The target was a DUF4625 domain-containing protein from Flammeovirga.

Target sequence: MIKNIHQLFLYSLLVFFLFNCQTEENVSKDIMQIESLTSEIVSFSETDQFLEVIAKVDYVDMSYLRVDIHSMNQNISSWDVTHIYNDLDNYTFHGQFSIPEGAYGEYEIIIYLSDKENNIISKNIPVFIEP

Starting binder sequence: SAEELRRRIASAKEIFEEYYRQLREKYGERKVRYLREAFDSLIDFYEFYADEMEDLSPKAQYNILEDYKKEIYGKLRKARRYIEEQ

A model of the two together, with the target as the first chain:
């Protein structure tokens, strides 16, 4: 079998595929991830309690990381906040959020990660805030 | 457009101030202060986007406005439901 003819046919197929390749924007979207999300309640004193949130993420070009903290048993007095960050140190988010007085019960922490095209992924975890 | 989002934000703030006045009167400040904090924090997020919006693609701008409608109008409807409850 003549290898040169087979190789020419193969190179022609490769060139054809290169002309039909997709945009790099699709590749960037596929790379964006939230690898881990953890939280714990940290007490510096009996009156100073914080919700510590740590997330490890992957991205090429981030627009923001957004943190939502909200009650699973919503009522008019529920703690419910949004925080945004437009830069991270070493692909790691580390936040400490003062737990307001009376913010007890079942809560959810949601991390959103967005690129410059408003492609958004999210990850959530529950947390229980004891009296 | 950024101007449209800023106009919507300004309008939503005015509506919320009236809702919050009614809520405070009905329930007292201690019960309702976190509803204001929730609204204000979400407004701060969309004010960030209003500053960045003109540099984004038309598709991204459309998606931001749709997210705004879902989230901000959702907060306003929630506040209204508490006013009407009883």
């Amino acid at each position: 079998m003549i290898k040169n003819i087979h190789q020419l046919f193969l190179y022609s197929l490769l060139v054809f595929f290169l002309f039909n390749c997709q945009t790099e924007e699709n590749v960037s979207k596929d790379i964006m991830q939230i690898e881990s999300l953890t939280s714990e309640i940290v007490s510096f004193s009996e009156t100073d309690q914080f919700l510590e949130v740590i997330a490890k993420v992957d991205y090429v070009d981030m627009s923001y990381l957004r943190v939502d903290i909200h009650s699973m048993n919503q009522n008019i007095s529920s703690w419910d906040v949004t925080h945004i960050y437009n830069d991270l140190d070493n692909y790691t988010f580390h936040g400490q959020f003062s737990i307001p007085e009376g913010a007890y019960g079942e809560y959810e922490i949601i991390i959103y990660l967005s690129d410059k095209e408003n492609n958004i992924i999210s990850k959530n975890i529950p947390v229980f805030i004891e009296p | 457009s950024a101007e449209e989002l800023r106009r919507r934000i300004a309008s939503a703030k005015e509506i919320f101030e009236e809702y919050y006045r009614q809520l405070r009167e009905k329930y007292g400040e201690r019960k309702v202060r976190y509803l204001r904090e929730a609204f204000d924090s979400l407004i701060d997020f969309y004010e960030f986007y209003a500053d960045e919006m003109e540099d984004l693609s038309p598709k991204a701008q459309y998606n931001i406005l749709e997210d705004y409608k879902k989230e901000i109008y959702g907060k306003l409807r929630k506040a209204r439901r508490y006013i009407e409850e009883q």

All structures and binding effects described here were computed, and none was measured.

With N63L, the predicted affinity of the binder for the target fell sharply. Asn63, on the binder's third helix, had only grazed the target's Asn118, and with leucine there the complex could not be modelled reliably. So faint a contact did not explain the loss. The starting design remained the template.

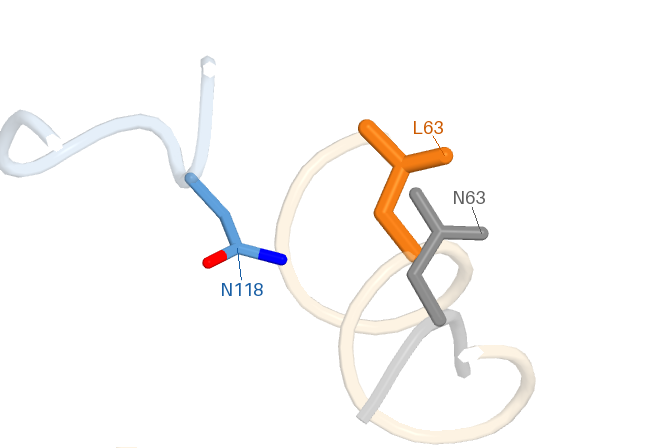
N63L beside the target's Asn118, with the old side chain gray, the new one orange and target residues blue. Each close-up shows one of several predicted models, with close polar atoms joined by dashes; a bond that most other predictions lack is treated as absent in the text.

With Y82H, the modelled complex seemed more loosely bound. The binder's Tyr82, also on helix 3, had rested against Asn75 and Ile76 in a target loop. Histidine kept only Ile76, and the backbone hydrogen bond between binder Lys31 and target Ser77 disappeared. The smaller, more polar ring probably covered this loop less well, and it was not kept.

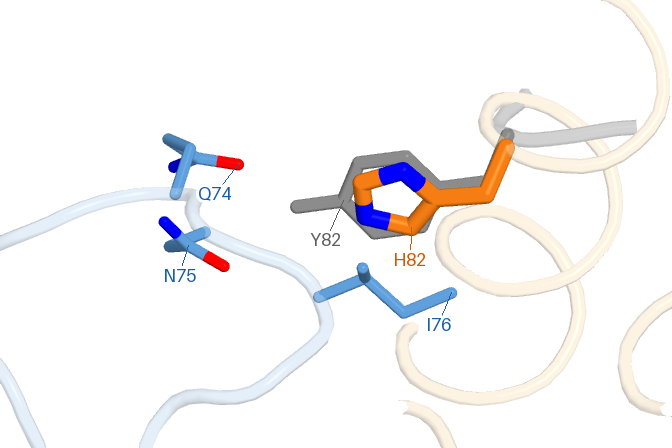
Y82H with the target's Gln74, Asn75 and Ile76.

Together, Y34W, F45R and D67A greatly weakened predicted binding, leaving no dependable pose. On binder helix 2, Tyr34 had met the target's Ser77, Trp79 and Pro100, and Phe45 had lain against its Tyr64, Arg66 and Ile84. Binder Asp67 had been marginal. Tryptophan may have been too bulky, or the new arginine repelled by Arg66, but the effects could not be separated. The template stood.

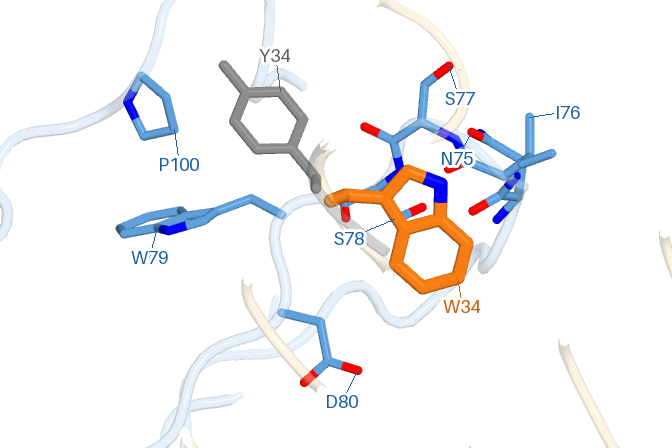
Y34W near the target's Ser77, Trp79 and Pro100.

Judged against the template, V32N, S41T, Y49D and A60V conferred much poorer predicted binding and were discarded. In the binder, Val32 had touched target Ile76, Ser41 had hydrogen-bonded to the backbone of target Thr82, Tyr49 had engaged target Tyr64 and Asn118, and Ala60 had met target Glu117. With changes so widespread and no credible complex, no single mutation could be blamed.

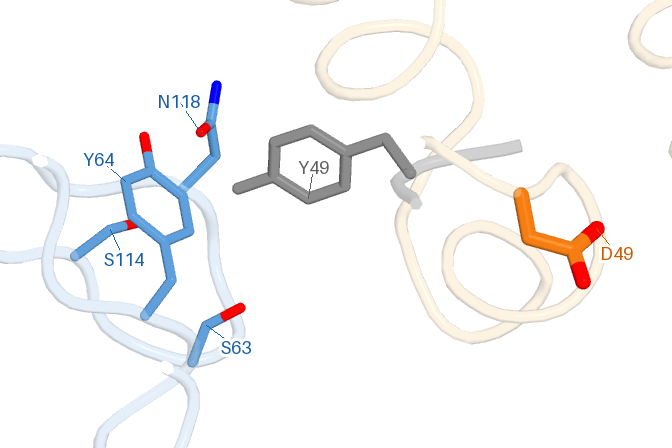
Y49D near the target's Tyr64 and Asn118.

With Y27K, K31Y, S57T and D67E, computed affinity dropped steeply, and the binder found no settled position. Its Tyr27, on helix 1, had covered target Ile76, while its Lys31 and Ser57 had hydrogen-bonded to target Ser77 and Glu117, respectively. Putting a charge beside the hydrophobic Ile76 was one possible cost among several. The template was unchanged.

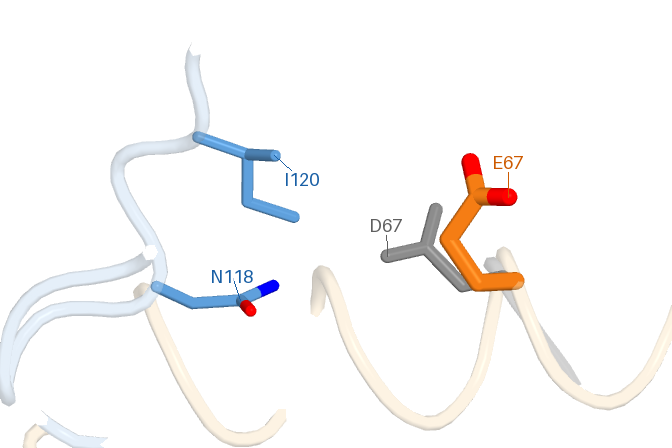
D67E near the target's Asn118 and Ile120.

With K31I, S41N and Y82L, the predicted complex seemed far looser, and its arrangement became uncertain. The original binder residues had contacted the target's Ser77, Thr82 and Asn75–Ile76, in that order. Asparagine may not have fitted where the short serine reached the strand backbone, although it was not tested alone. None was retained.

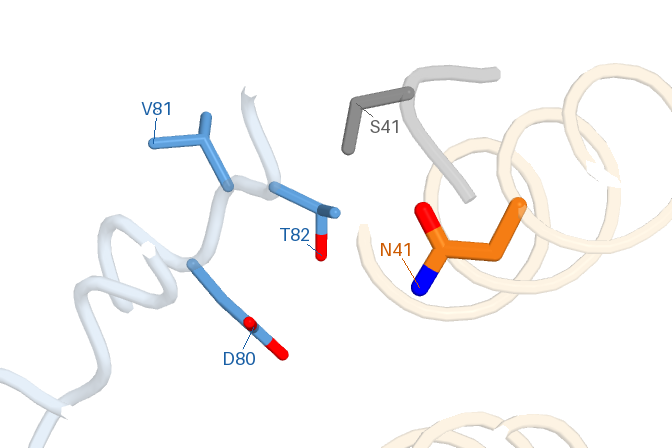
S41N beside the target's Asp80, Val81 and Thr82.

What Y49F did to modelled binding was weaken it severely. Tyr49, on binder helix 2, had leaned on target Tyr64 and hydrogen-bonded to target Asn118. Phenylalanine lacks only the hydroxyl, yet no reliable pose remained. This suggested that a polar group mattered here, at least in this template, which kept its tyrosine.

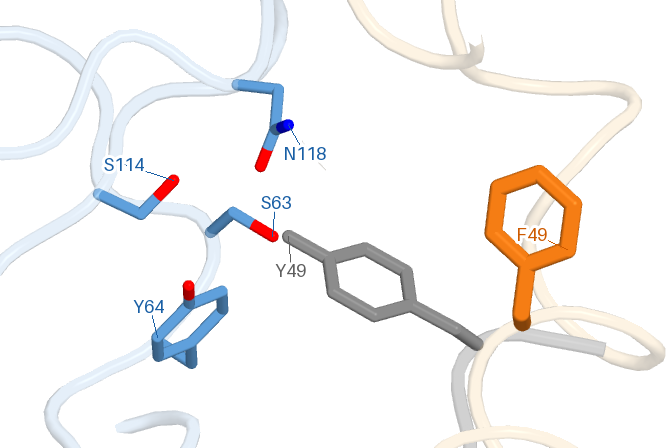
Y49F with the target's Tyr64 and Asn118.

Against the same template, A38V, Y49H, D67E and E71A gave greatly diminished predicted binding, with no trustworthy structure. Besides altering binder positions 49 and 67, this variant enlarged Ala38, which had sat against target Asp80, and removed the Glu71 carboxylate that had paired with target Arg66. Crowding or the missing salt bridge could have contributed, and the set was dropped.

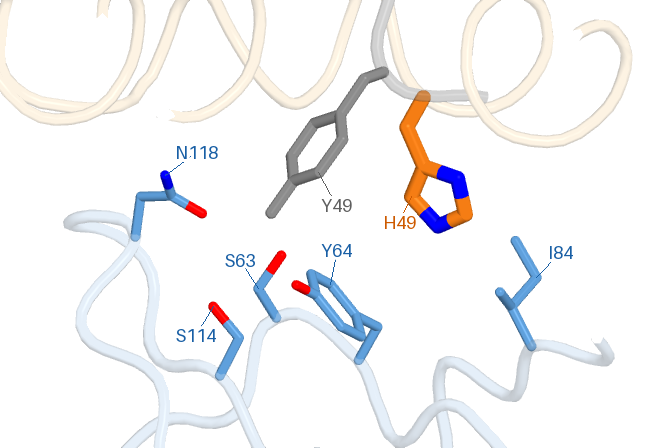
Y49H near the target's Tyr64, Ile84 and Asn118.

With Y34L, predicted affinity rose greatly. Leucine on binder helix 2 preserved the tyrosine's contacts with target Ser77, Trp79 and Pro100 and added Ser78. Elsewhere, binder Tyr49 gained a hydrogen bond to target Tyr64, while binder Lys75 lost its salt bridge to target Asp80. A compact aliphatic side chain apparently nestled against these loops better than a long aromatic one. This variant became the template.

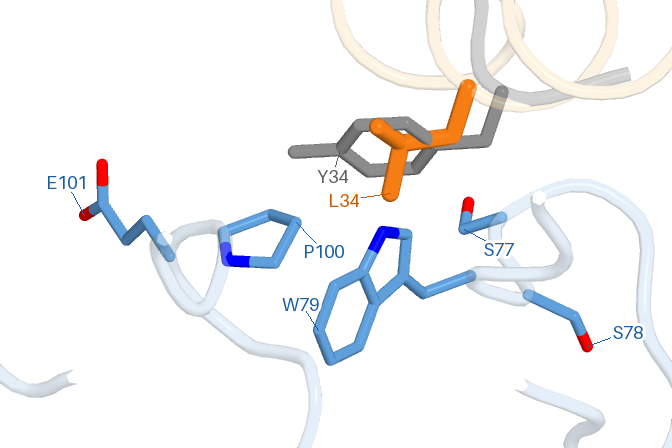
Y34L with the target's Ser77, Ser78, Trp79 and Pro100.

With L56Y, the modelled complex seemed much less tightly bound. Leu56, in the loop between binder helices 2 and 3, had only brushed target Lys116. The tyrosine variant could not be placed with confidence, for reasons that this weak contact did not reveal. The template kept Leu56.

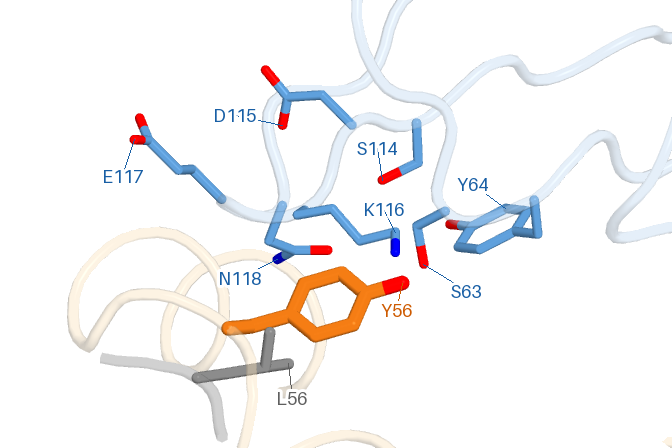
L56Y near the target's Ser63, Lys116, Glu117 and Asn118.

The combined effect of E37Q, D44E, F45H and L56Y was to strengthen predicted binding. On binder helix 2, Gln37 settled against target Val81, which glutamate had scarcely reached, and Glu44 came just within reach of target Ile84. His45 kept the phenylalanine's neighbours and added a hydrogen bond to target Arg66. Binder Tyr56 now hydrogen-bonded to target Ser63 and lay along Lys116, Glu117 and Asn118, and binder Ile64 also met Asn118. Since L56Y had fared badly alone, its effect evidently depended on the accompanying mutations. All four entered the template.

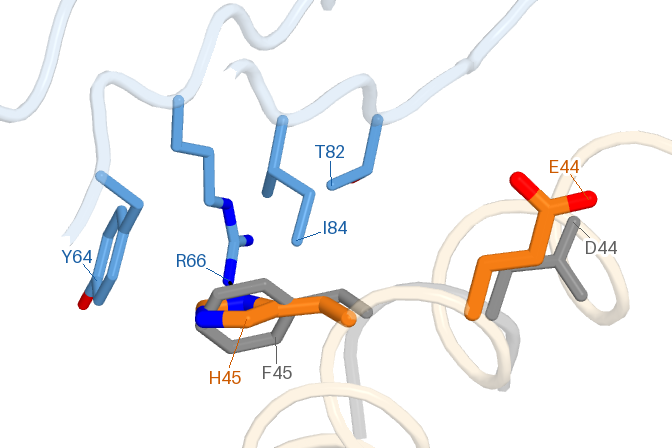
F45H and D44E with the target's Tyr64, Arg66, Thr82 and Ile84.

Relative to the new template, Y82F conferred essentially no change in predicted binding. Binder Tyr82 had by now formed hydrogen bonds to the backbone of target Asn75 and Ile76. Phenylalanine gave these up but still covered both residues. A salt bridge formed between binder Lys78 and target Asp80, while one between binder Arg30 and target Glu101 vanished. Considered alongside Y82H, this implied that the six-membered ring mattered more than the hydroxyl. Tyrosine stayed.

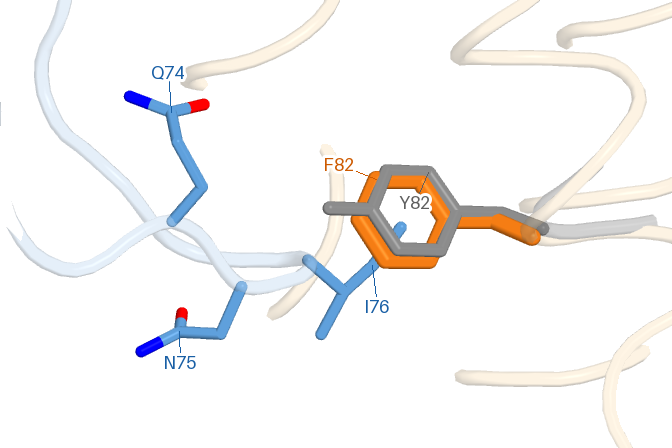
Y82F with the target's Gln74, Asn75 and Ile76.

With K31R, A38G and H45F, all on binder helix 2, computed affinity rose. Arg31 maintained the backbone hydrogen bond to target Ser77, and Gly38 only skimmed target Asp80 and Val81. The restored Phe45 lay against target Tyr64, Arg66 and Ile84 without histidine's hydrogen bond, which was thus dispensable here. The contacts offered no clear explanation for the gain, and the three mutations were carried forward together.

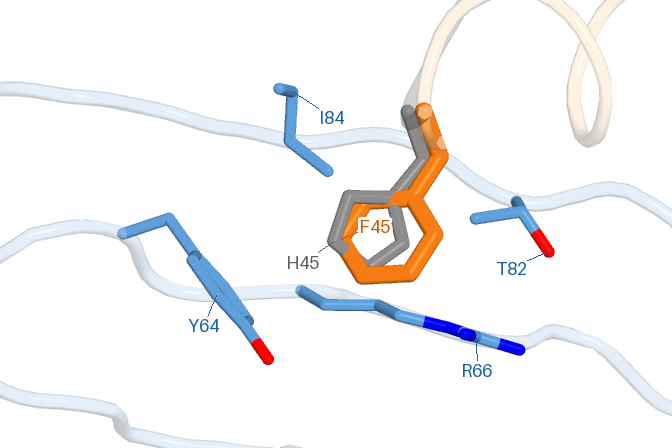
H45F with the target's Tyr64, Arg66, Thr82 and Ile84.

With F45M, F48L, E52R and E71W, the predicted complex seemed far more loosely bound and had no well-defined pose. Binder Phe45 and Phe48 had shared the target's Tyr64 and Ile84, Glu71 had paired with target Arg66, and Glu52 had made no lasting contact. Removing both rings and the salt bridge plausibly stripped this strand surface of its partners. The template was retained.

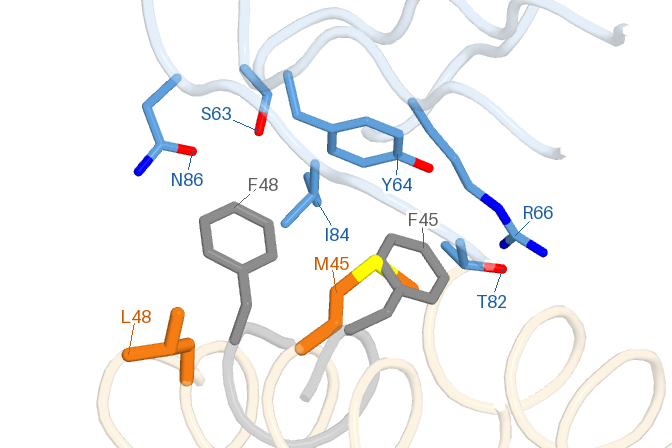
F45M and F48L near the target's Tyr64, Arg66 and Ile84.

What R31K, S41P and L42P did to computed binding was weaken it drastically, leaving no convincing complex. Lysine had served at binder position 31 before, so suspicion fell on the prolines. Binder Ser41 and Leu42 had both contacted target Thr82, and proline, which lacks a backbone amide hydrogen, would be expected to disrupt helix 2 there. The variant was set aside.

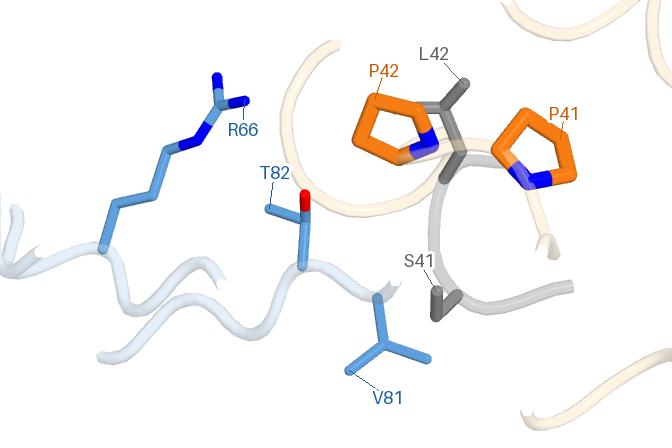
L42P and S41P near the target's Arg66, Val81 and Thr82.

Judged against the template, Y49E left predicted binding about the same. Binder Tyr49 had hydrogen-bonded to target Tyr64 and Asn118, whereas glutamate made only glancing contact with them. This tolerance contrasted with the earlier Y49F result. Perhaps polarity was enough, or the binder's newer contacts around Asn118 had made this position less important. The template kept Tyr49.

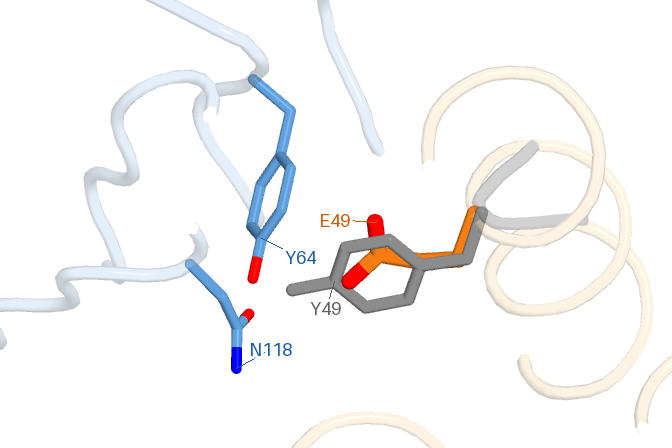
Y49E with the target's Tyr64 and Asn118.

With Y27R, R31L and I64R, predicted affinity fell heavily, and the binder's placement became unreliable. Its Tyr27 had contacted target Ile76, Arg31 target Ser77, and Ile64 target Asn118. Long, charged arginines may have substituted poorly for the two packing side chains, though neither was tested separately. The template again stood.

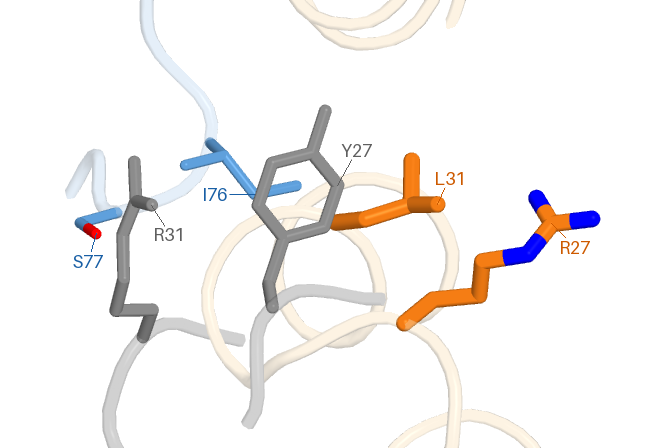
Y27R and R31L beside the target's Ile76 and Ser77.

The best design overall therefore carried K31R, Y34L, E37Q, A38G, D44E and L56Y. It had a confidently modelled interface and was predicted to bind far better than the starting design.

Final binder sequence: SAEELRRRIASAKEIFEEYYRQLREKYGERRVRLLRQGFDSLIEFYEFYADEMEDYSPKAQYNILEDYKKEIYGKLRKARRYIEEQ

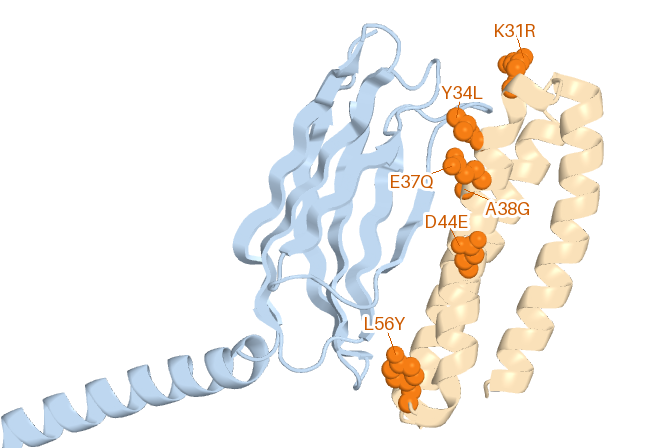
The final complex, with the target pale blue, the binder pale orange and side chains that differ from the start as orange spheres.

For this target, the predictions favored leucine at binder position 34, against the target's Trp79 and Pro100, the only mutation that helped on its own. They also favored tyrosine or phenylalanine at binder position 82, over target Asn75 and Ile76, with binder Tyr27 and Val32 flanking Ile76. Along the target's strands, the better designs kept binder rings at 45 and 48 over Tyr64 and Ile84, Ser41 and Leu42 at Thr82, and Glu71 opposite Arg66. Binder position 49 accepted tyrosine or, in the final background, glutamate. Binder Arg31, Gln37, Gly38, Glu44 and Tyr56 were supported only in combination.

The predictions argued against histidine at binder position 82 and against leucine at 63, phenylalanine at 49 or tyrosine at 56 as lone mutations in early templates. Less directly, since the evidence came from grouped mutations, they discouraged positive charge at binder position 27, removal of the rings and salt bridge around target Arg66, and prolines within helix 2.